Designing a minibinder against a universal stress protein

The target is a universal stress protein from Gammaproteobacteria: MKAVNHILVPTDGSEDACKAAAFAGGLARALKARVSLLLVLPEDSILHNAWGVGAESDVEEIRNMLEKQARENELPKTIESLGDLDVKPELITSWGHPADEISRFAREHKVDLIVVGSHGRTGIKRAFLGSVSQAVANQAPCAVTIVK

The starting binder is: MSKKEEIEKDLKKFERFLDKLIDEFDDAIENGTGTEEQLEDLMYVIIYVAGTIEQTEEELEEA

Structure prediction before any mutation:
């Protein structure tokens, strides 16, 4: 029997991520577990691979704009969805591919449960990349709950 | 600049970035170029920026 003391909630600010956060907040209150919120941003190497050589100034600009959106919009909306917790949630921003960073955090910080939404930023394009929640379920070192 | 005007400016920049990324993806597919990792990173960023545009549009409606 495993106790759930630390819940990880990956977020991209989407409606599905906020639903997952609401579920996780309810669990955390009932179990008296602490919560870590994790937002994963594309790091510079990913942006450079995607954007091509001739757009180096655009890479810095879009990175800065994405960081701004995360700080000012995506994280606050997710925090609101968690609701009141006895212990303030830990807020983490990481850079890389989502499933890899989520799995790495869970391993390094001894996360007991990952609570993810069923879709990411846009469900329309799932057919091309597959769902981050699916990849997390395959890679994670702990229990994963996917919230629909 | 007002809050609404700032959001509109950001939205236009994200839309330009998305257009460039889609053009890059289409070129890679048409020419059969790019490694599997490069195509995966490109699609990841396209999806990320598209999601950001949706959220920025919602922010604009609230402003």
């Amino acid at each position: 029997m495993k106790a759930v003391n630390h819940i990880l909630v990956p977020t991209d600010g989407s409606e599905d991520a906020c639903k997952a956060a609401a579920f996780a907040g309810g669990l955390a209150r009932a179990l008296k577990a602490r919560v870590s919120l994790l937002l994963v941003l594309p790091e510079d190497s990913i942006l450079h691979n995607a954007w091509g050589v001739g757009a180096e100034s655009d890479v810095e600009e879009i990175r800065n704009m994405l960081e701004k959106q995360a700080r000012e919009n995506e994280l606050p909306k997710t925090i609101e969805s968690l609701g009141d917790l006895d212990v303030k949630p830990e807020l983490i921003t990481s850079w890389g591919h989502p499933a890899d960073e989520i799995s790495r955090f869970a391993r390094e910080h001894k996360v007991d449960l990952i609570v993810v939404g069923s879709h990411g930023r846009t469900g329309i394009k799932r057919a091309f990349l597959g769902s981050v929640s699916q990849a997390v379920a395959n890679q994670a070192p702990c229990a994963v709950t996917i919230v629909k | 600049m007002s809050k609404k005007e700032e959001i509109e400016k950001d939205l236009k920049k994200f839309e330009r970035f998305l257009d460039k990324l889609i053009d890059e993806f289409d070129d890679a597919i048409e020419n059969g170029t790019g490694t599997e990792e490069q195509l995966e990173d490109l699609m990841y960023v396209i999806i990320y920026v598209a999601g950001t545009i949706e959220q920025t549009e919602e922010e604009l409606e609230e402003a």

All structures and binding effects here are computational predictions, and none comes from an experiment.

1. Does phenylalanine in place of the binder's Thr52 hurt binding? Yes, it is predicted to hurt badly. Threonine, on the binder's second helix, rests against the target's Leu66 and Gln69 and hydrogen-bonds to its Arg121. With phenylalanine, no reliable bound arrangement emerges, perhaps because the ring is too large for this site. The starting binder remains the working design.

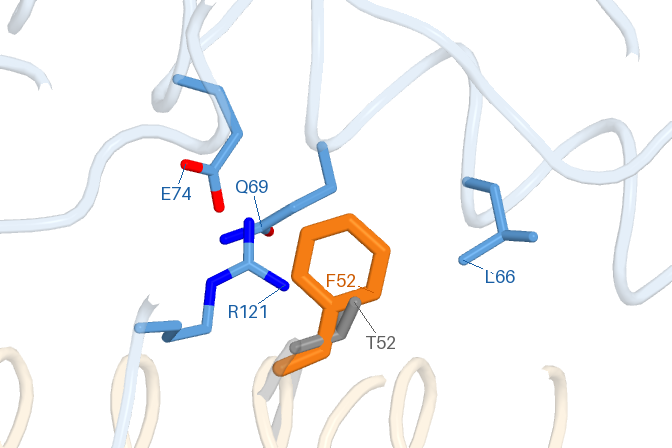
Phenylalanine (new, orange) in place of binder Thr52 (old, gray), with target Leu66, Gln69, Glu74 and Arg121 in blue. Each close-up shows one of several predicted models, with close polar atoms joined by dashes; the text counts only contacts that most of the models share.

2. Would arginine in place of the binder's Gln38 tighten or loosen the grip on the target? Tighten it, by prediction. Glutamine makes no lasting contact, whereas arginine lies against the target's Asn49 and hydrogen-bonds to the backbone there and at Ala50. Its length and hydrogen-bond donors suit it to reaching backbone carbonyls. Arg38 joins the working design.

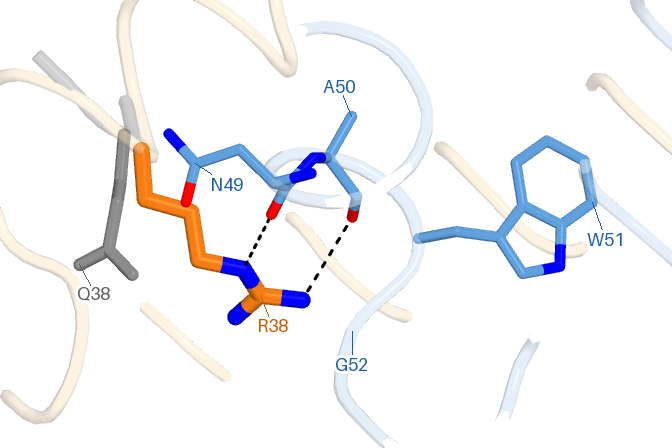
Arginine in place of binder Gln38, with target Asn49, Ala50, Trp51 and Gly52.

3. Are asparagine in place of the binder's Leu21 and methionine in place of its Tyr48 together deleterious to binding? Yes, the predicted loss is large. Leu21, on the first helix, leans on the target's Trp51, which asparagine only grazes. Tyr48 covers the target's Leu41, Pro42, Leu66 and Arg121, while methionine keeps just Pro42. Binder Arg38 also loses its bond to target Ala50. Reduced nonpolar packing at these sites probably outweighs new contacts elsewhere, but neither substitution can be blamed alone. Both are dropped.

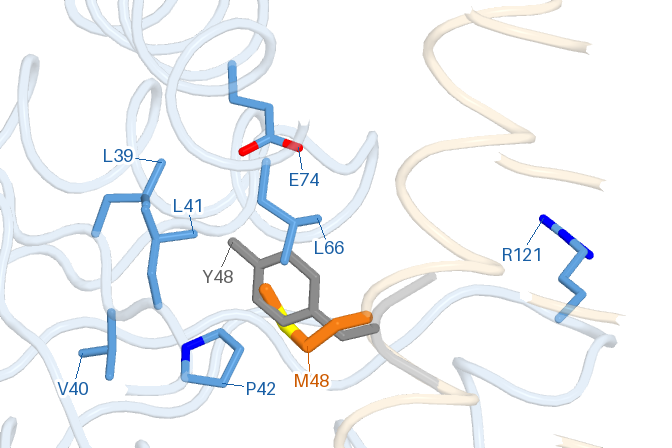
Methionine in place of binder Tyr48, with target Leu41, Pro42, Leu66 and Arg121.

4. Does methionine in place of the binder's Leu42 hurt or help binding? Neither, as modelled. Both nonpolar side chains sit against the target's Ala50. Added contacts from binder Phe14 to target Ile62 and binder Val45 to target Trp51 bring no clear benefit, and Leu42 stays.

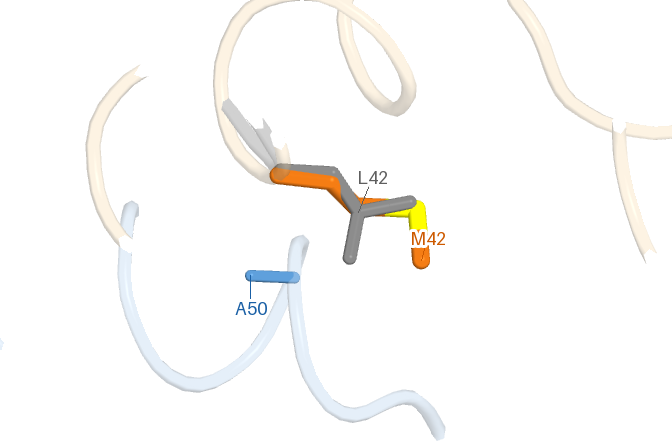
Methionine in place of binder Leu42, with target Ala50.

5. Is histidine in place of the binder's Arg38 positive, negative or null for affinity? Negative, the prediction says. Histidine keeps the hydrogen bond to the target's Asn49 backbone and touches its Ala50, but no longer bonds to it. The shorter side chain apparently cannot bridge both backbone sites, so Arg38 is retained.

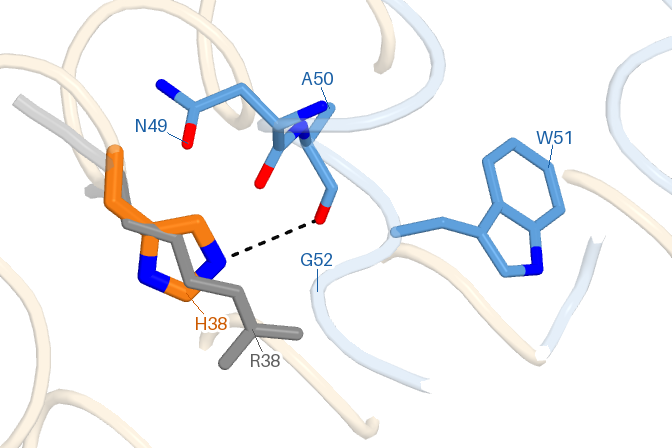
Histidine in place of binder Arg38, with target Asn49, Ala50, Trp51 and Gly52.

6. Is binding better with tyrosine in place of the binder's Thr52, or not? It is not; it is predicted to be far worse. Tyrosine still meets the target's Gln69 but gives up its Leu66 and the hydrogen bond to its Arg121. Binder Tyr48 also loses target Arg121, and binder Gln55 loses target Asp12 and Gly13. Together with round 1, this suggests that an aromatic ring here crowds its neighbors. Thr52 stays.

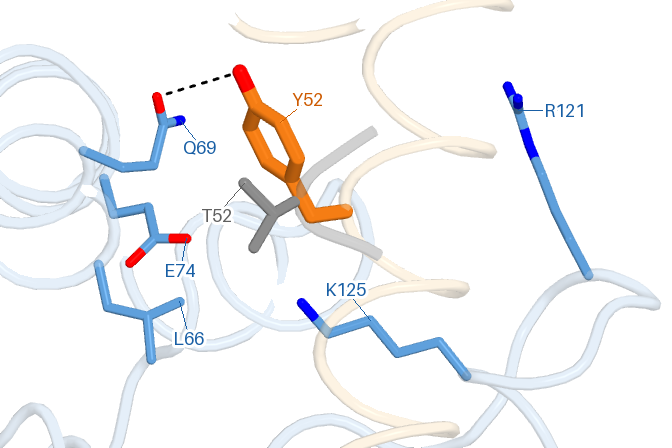
Tyrosine in place of binder Thr52, with target Leu66, Gln69 and Arg121.

7. Does tryptophan in place of the binder's Phe17 hurt binding? Yes, predicted binding suffers. Either ring touches the target's Trp51, Glu61, Ile62 and Met65, so the contacts do not explain the loss. The larger indole may simply fit less well. The working design keeps Phe17.

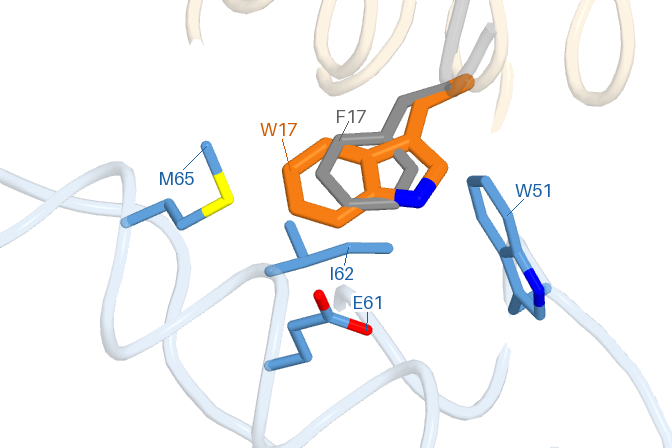
Tryptophan in place of binder Phe17, with target Trp51, Glu61, Ile62 and Met65.

8. Would valine in place of the binder's Leu21 tighten or loosen the grip? Loosen it, as computed. Valine still reaches the target's Trp51, but being shorter may cover the ring less fully. Binder Asp10 also stops packing against target Met65. Leu21 remains.

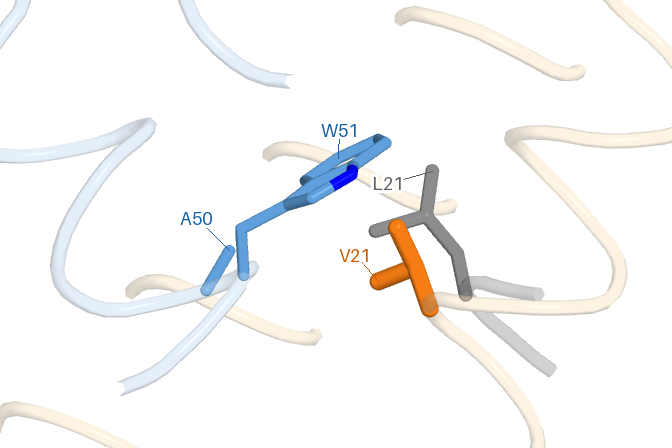
Valine in place of binder Leu21, with target Ala50 and Trp51.

9. Are valine in place of the binder's Tyr48 and leucine in place of its Glu59 together deleterious to binding? No, the pair is predicted to be advantageous. Valine keeps the target's nonpolar Pro42 and Leu66 while releasing its Leu41 and Arg121. Leucine lies against target Asn73, where glutamate made a hydrogen bond. Binder Phe14 gains target Gln69, and binder Val45 gains target Pro42. Tyrosine is evidently dispensable in this setting, although the credit cannot be divided. Both substitutions enter the working design.

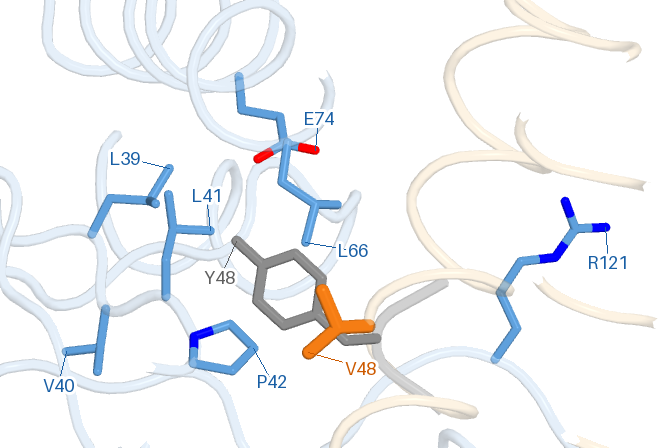
Valine in place of binder Tyr48, with target Leu41, Pro42, Leu66 and Arg121.

10. Do glutamate in place of the binder's Lys9 and glutamine in place of its Arg38 hurt or help binding? They hurt, by prediction. Position 9 has no stable target contact either way, while glutamine forfeits the backbone bonds to target Asn49 and Ala50. A new salt bridge from binder Lys20 to target Asp58 does not compensate. Round 2 points to the lost arginine as the likely cause, and neither substitution is kept.

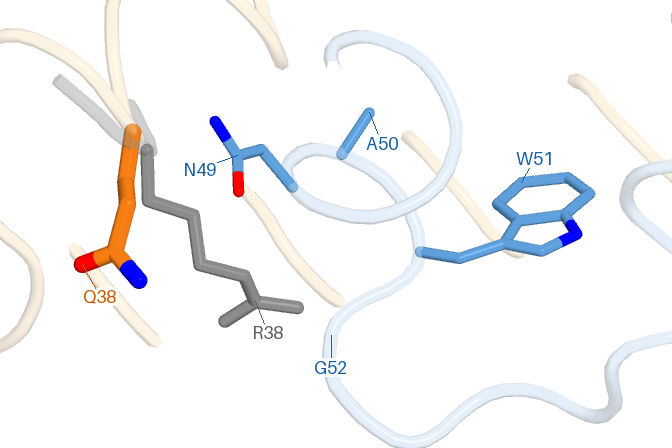
Glutamine in place of binder Arg38, with target Asn49, Ala50, Trp51 and Gly52.

11. Is arginine in place of the binder's Glu58 positive, negative or null for affinity? Most likely null, as modelled. Glutamate pairs with the target's Lys77, and arginine pairs with its Glu15 instead. With both charges within reach, one salt bridge seems to replace the other evenly. Glu58 stays.

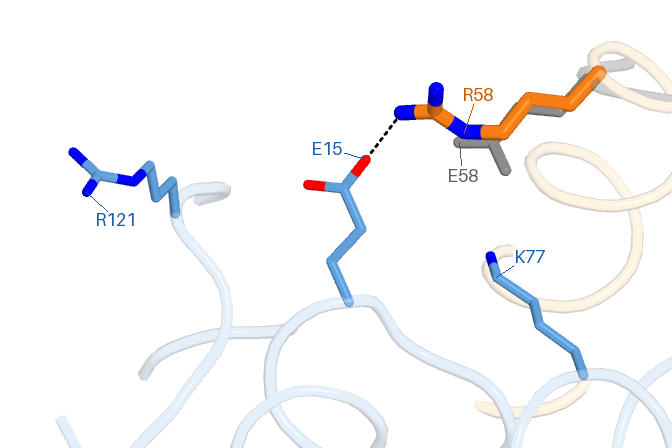
Arginine in place of binder Glu58, with target Glu15, Lys77 and Arg121.

12. Is binding better with leucine in place of the binder's Glu37, or not? No, it is computed to be worse. Both side chains only brush the target's Asn49, so direct contacts offer no explanation. A nonpolar group may be poorly suited to this fringe of the interface. Glu37 is retained.

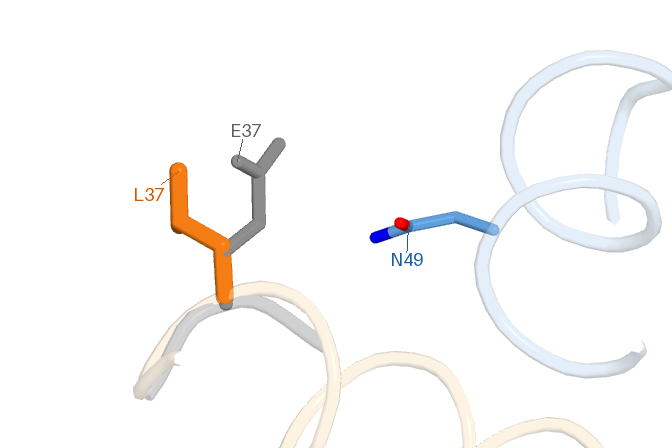
Leucine in place of binder Glu37, with target Asn49.

13. Do glycine in place of the binder's Glu37 and tyrosine in place of its Gly51 hurt binding? Yes, they are expected to. Position 37 still hardly meets target Asn49. Gly51 only skims target Lys125, whereas tyrosine settles against target Asp12 and Ser14. Binder Lys20 gains a salt bridge to target Asp58, and binder Phe14 loses target Gln69. Glycine may destabilize the helix, or tyrosine may be too bulky; this round cannot separate the two. Both are discarded.

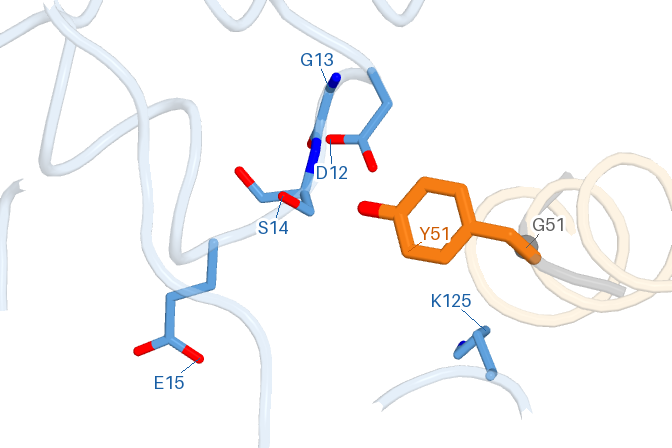
Tyrosine in place of binder Gly51, with target Asp12, Ser14 and Lys125.

14. Would valine in place of the binder's Glu54 tighten or loosen the grip? Neither, according to the prediction. The salt bridge to the target's Lys125 disappears, and valine finds no consistent partner. That bridge probably contributes little, as is common when water competes for the charges. The working design is unchanged.

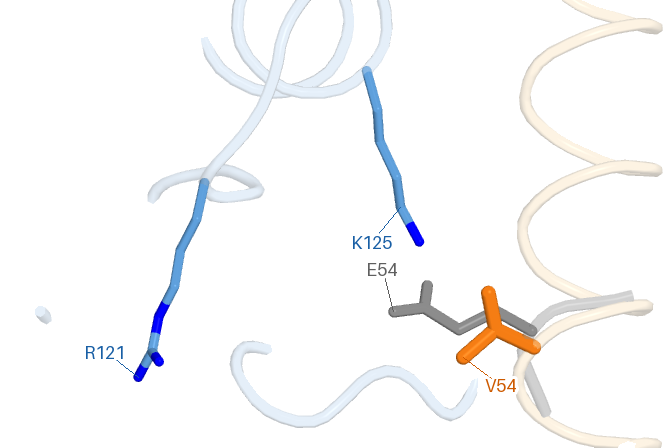
Valine in place of binder Glu54, with target Arg121 and Lys125.

15. Is serine in place of the binder's Glu24 deleterious to binding? No, it is predicted to be neutral. Glutamate makes only glancing contact with the target's Ala50 and Trp51, and serine with Ala50 alone, so there seems little to lose. Glu24 stays.

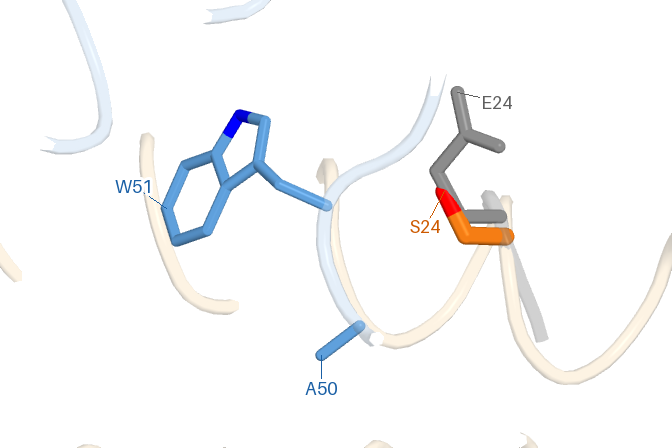
Serine in place of binder Glu24, with target Ala50 and Trp51.

16. Do tryptophan in place of the binder's Asp10 and histidine in place of its Phe17 hurt or help binding? They hurt, as computed. Tryptophan rests on target Lys68, which loses its salt bridges to binder Asp10 and Glu6. Histidine keeps target Trp51, Glu61 and Ile62, adding a hydrogen bond to Glu61 and contact with target Asp58, which also pairs with binder Lys20. However, both substituted positions lose target Met65, and binder Thr52 loses target Leu66. Lost charge pairing and lost nonpolar packing could each be responsible. Neither substitution is kept.

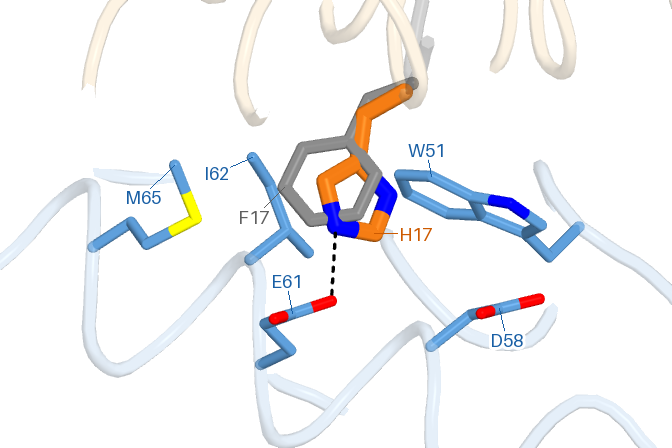
Histidine in place of binder Phe17, with target Trp51, Asp58, Glu61, Ile62 and Met65.

17. Is asparagine in place of the binder's Gln55 positive, negative or null for affinity? Positive, by prediction. Asparagine preserves the hydrogen bond to the target's Asp12 backbone and the packing against its Gly13 and Glu74. It adds a hydrogen bond to target Glu74 and a backbone hydrogen bond with target Asn73. Binder Thr56 now bonds to target Gln69, binder Lys20 pairs with target Asp58, and binder Phe14 shifts from target Gln69 to Leu66. The shorter amide plausibly lets the helix sit closer. Asn55 joins the working design.

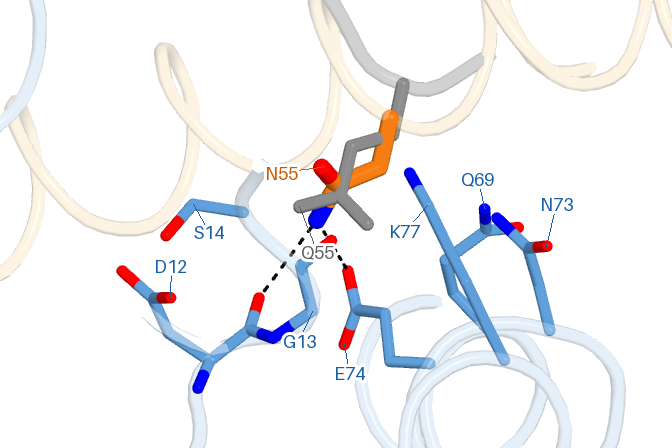
Asparagine in place of binder Gln55, with target Asp12, Gly13, Asn73 and Glu74.

The best design carries Arg38, Val48, Asn55 and Leu59. Its interface is modelled with confidence, and it is predicted to bind far better than the starting binder.

Its sequence is: MSKKEEIEKDLKKFERFLDKLIDEFDDAIENGTGTEERLEDLMYVIIVVAGTIENTEELLEEA

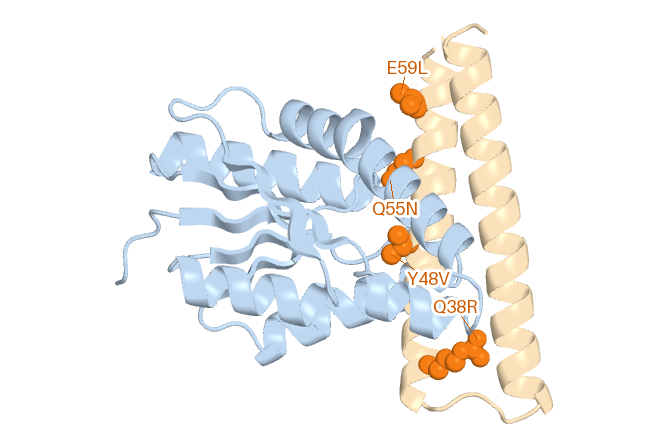
The final complex, with the target pale blue, the binder pale orange and the side chains that differ from the start as orange spheres.

The predictions favor a binder with a closely fitted nonpolar center and polar side chains of suitable reach around it. On the binder's first helix, Phe14, Phe17 and Leu21 cover the target's Trp51, Ile62, Met65 and Leu66, while Asp10, Lys13 and Lys20 meet opposite charges. On the second, Tyr44, Val45 and Val48 gather around target Pro42, and binder Asp41 bonds to target Asn49 and His97, although only position 48 among these is varied. The clearest gains come from a long hydrogen-bond donor at binder position 38 and a short amide at 55. Compact Val48 and nonpolar Leu59 are favored as a pair.

Above all, the predictions argue against an aromatic ring in place of the binder's small, polar Thr52. They also disfavor enlarging its Phe17, shortening its Leu21 or Arg38, and replacing its Glu37 with leucine. Binder positions 24, 42, 54 and 58 tolerate the substitutions tried, with no clear change in predicted binding.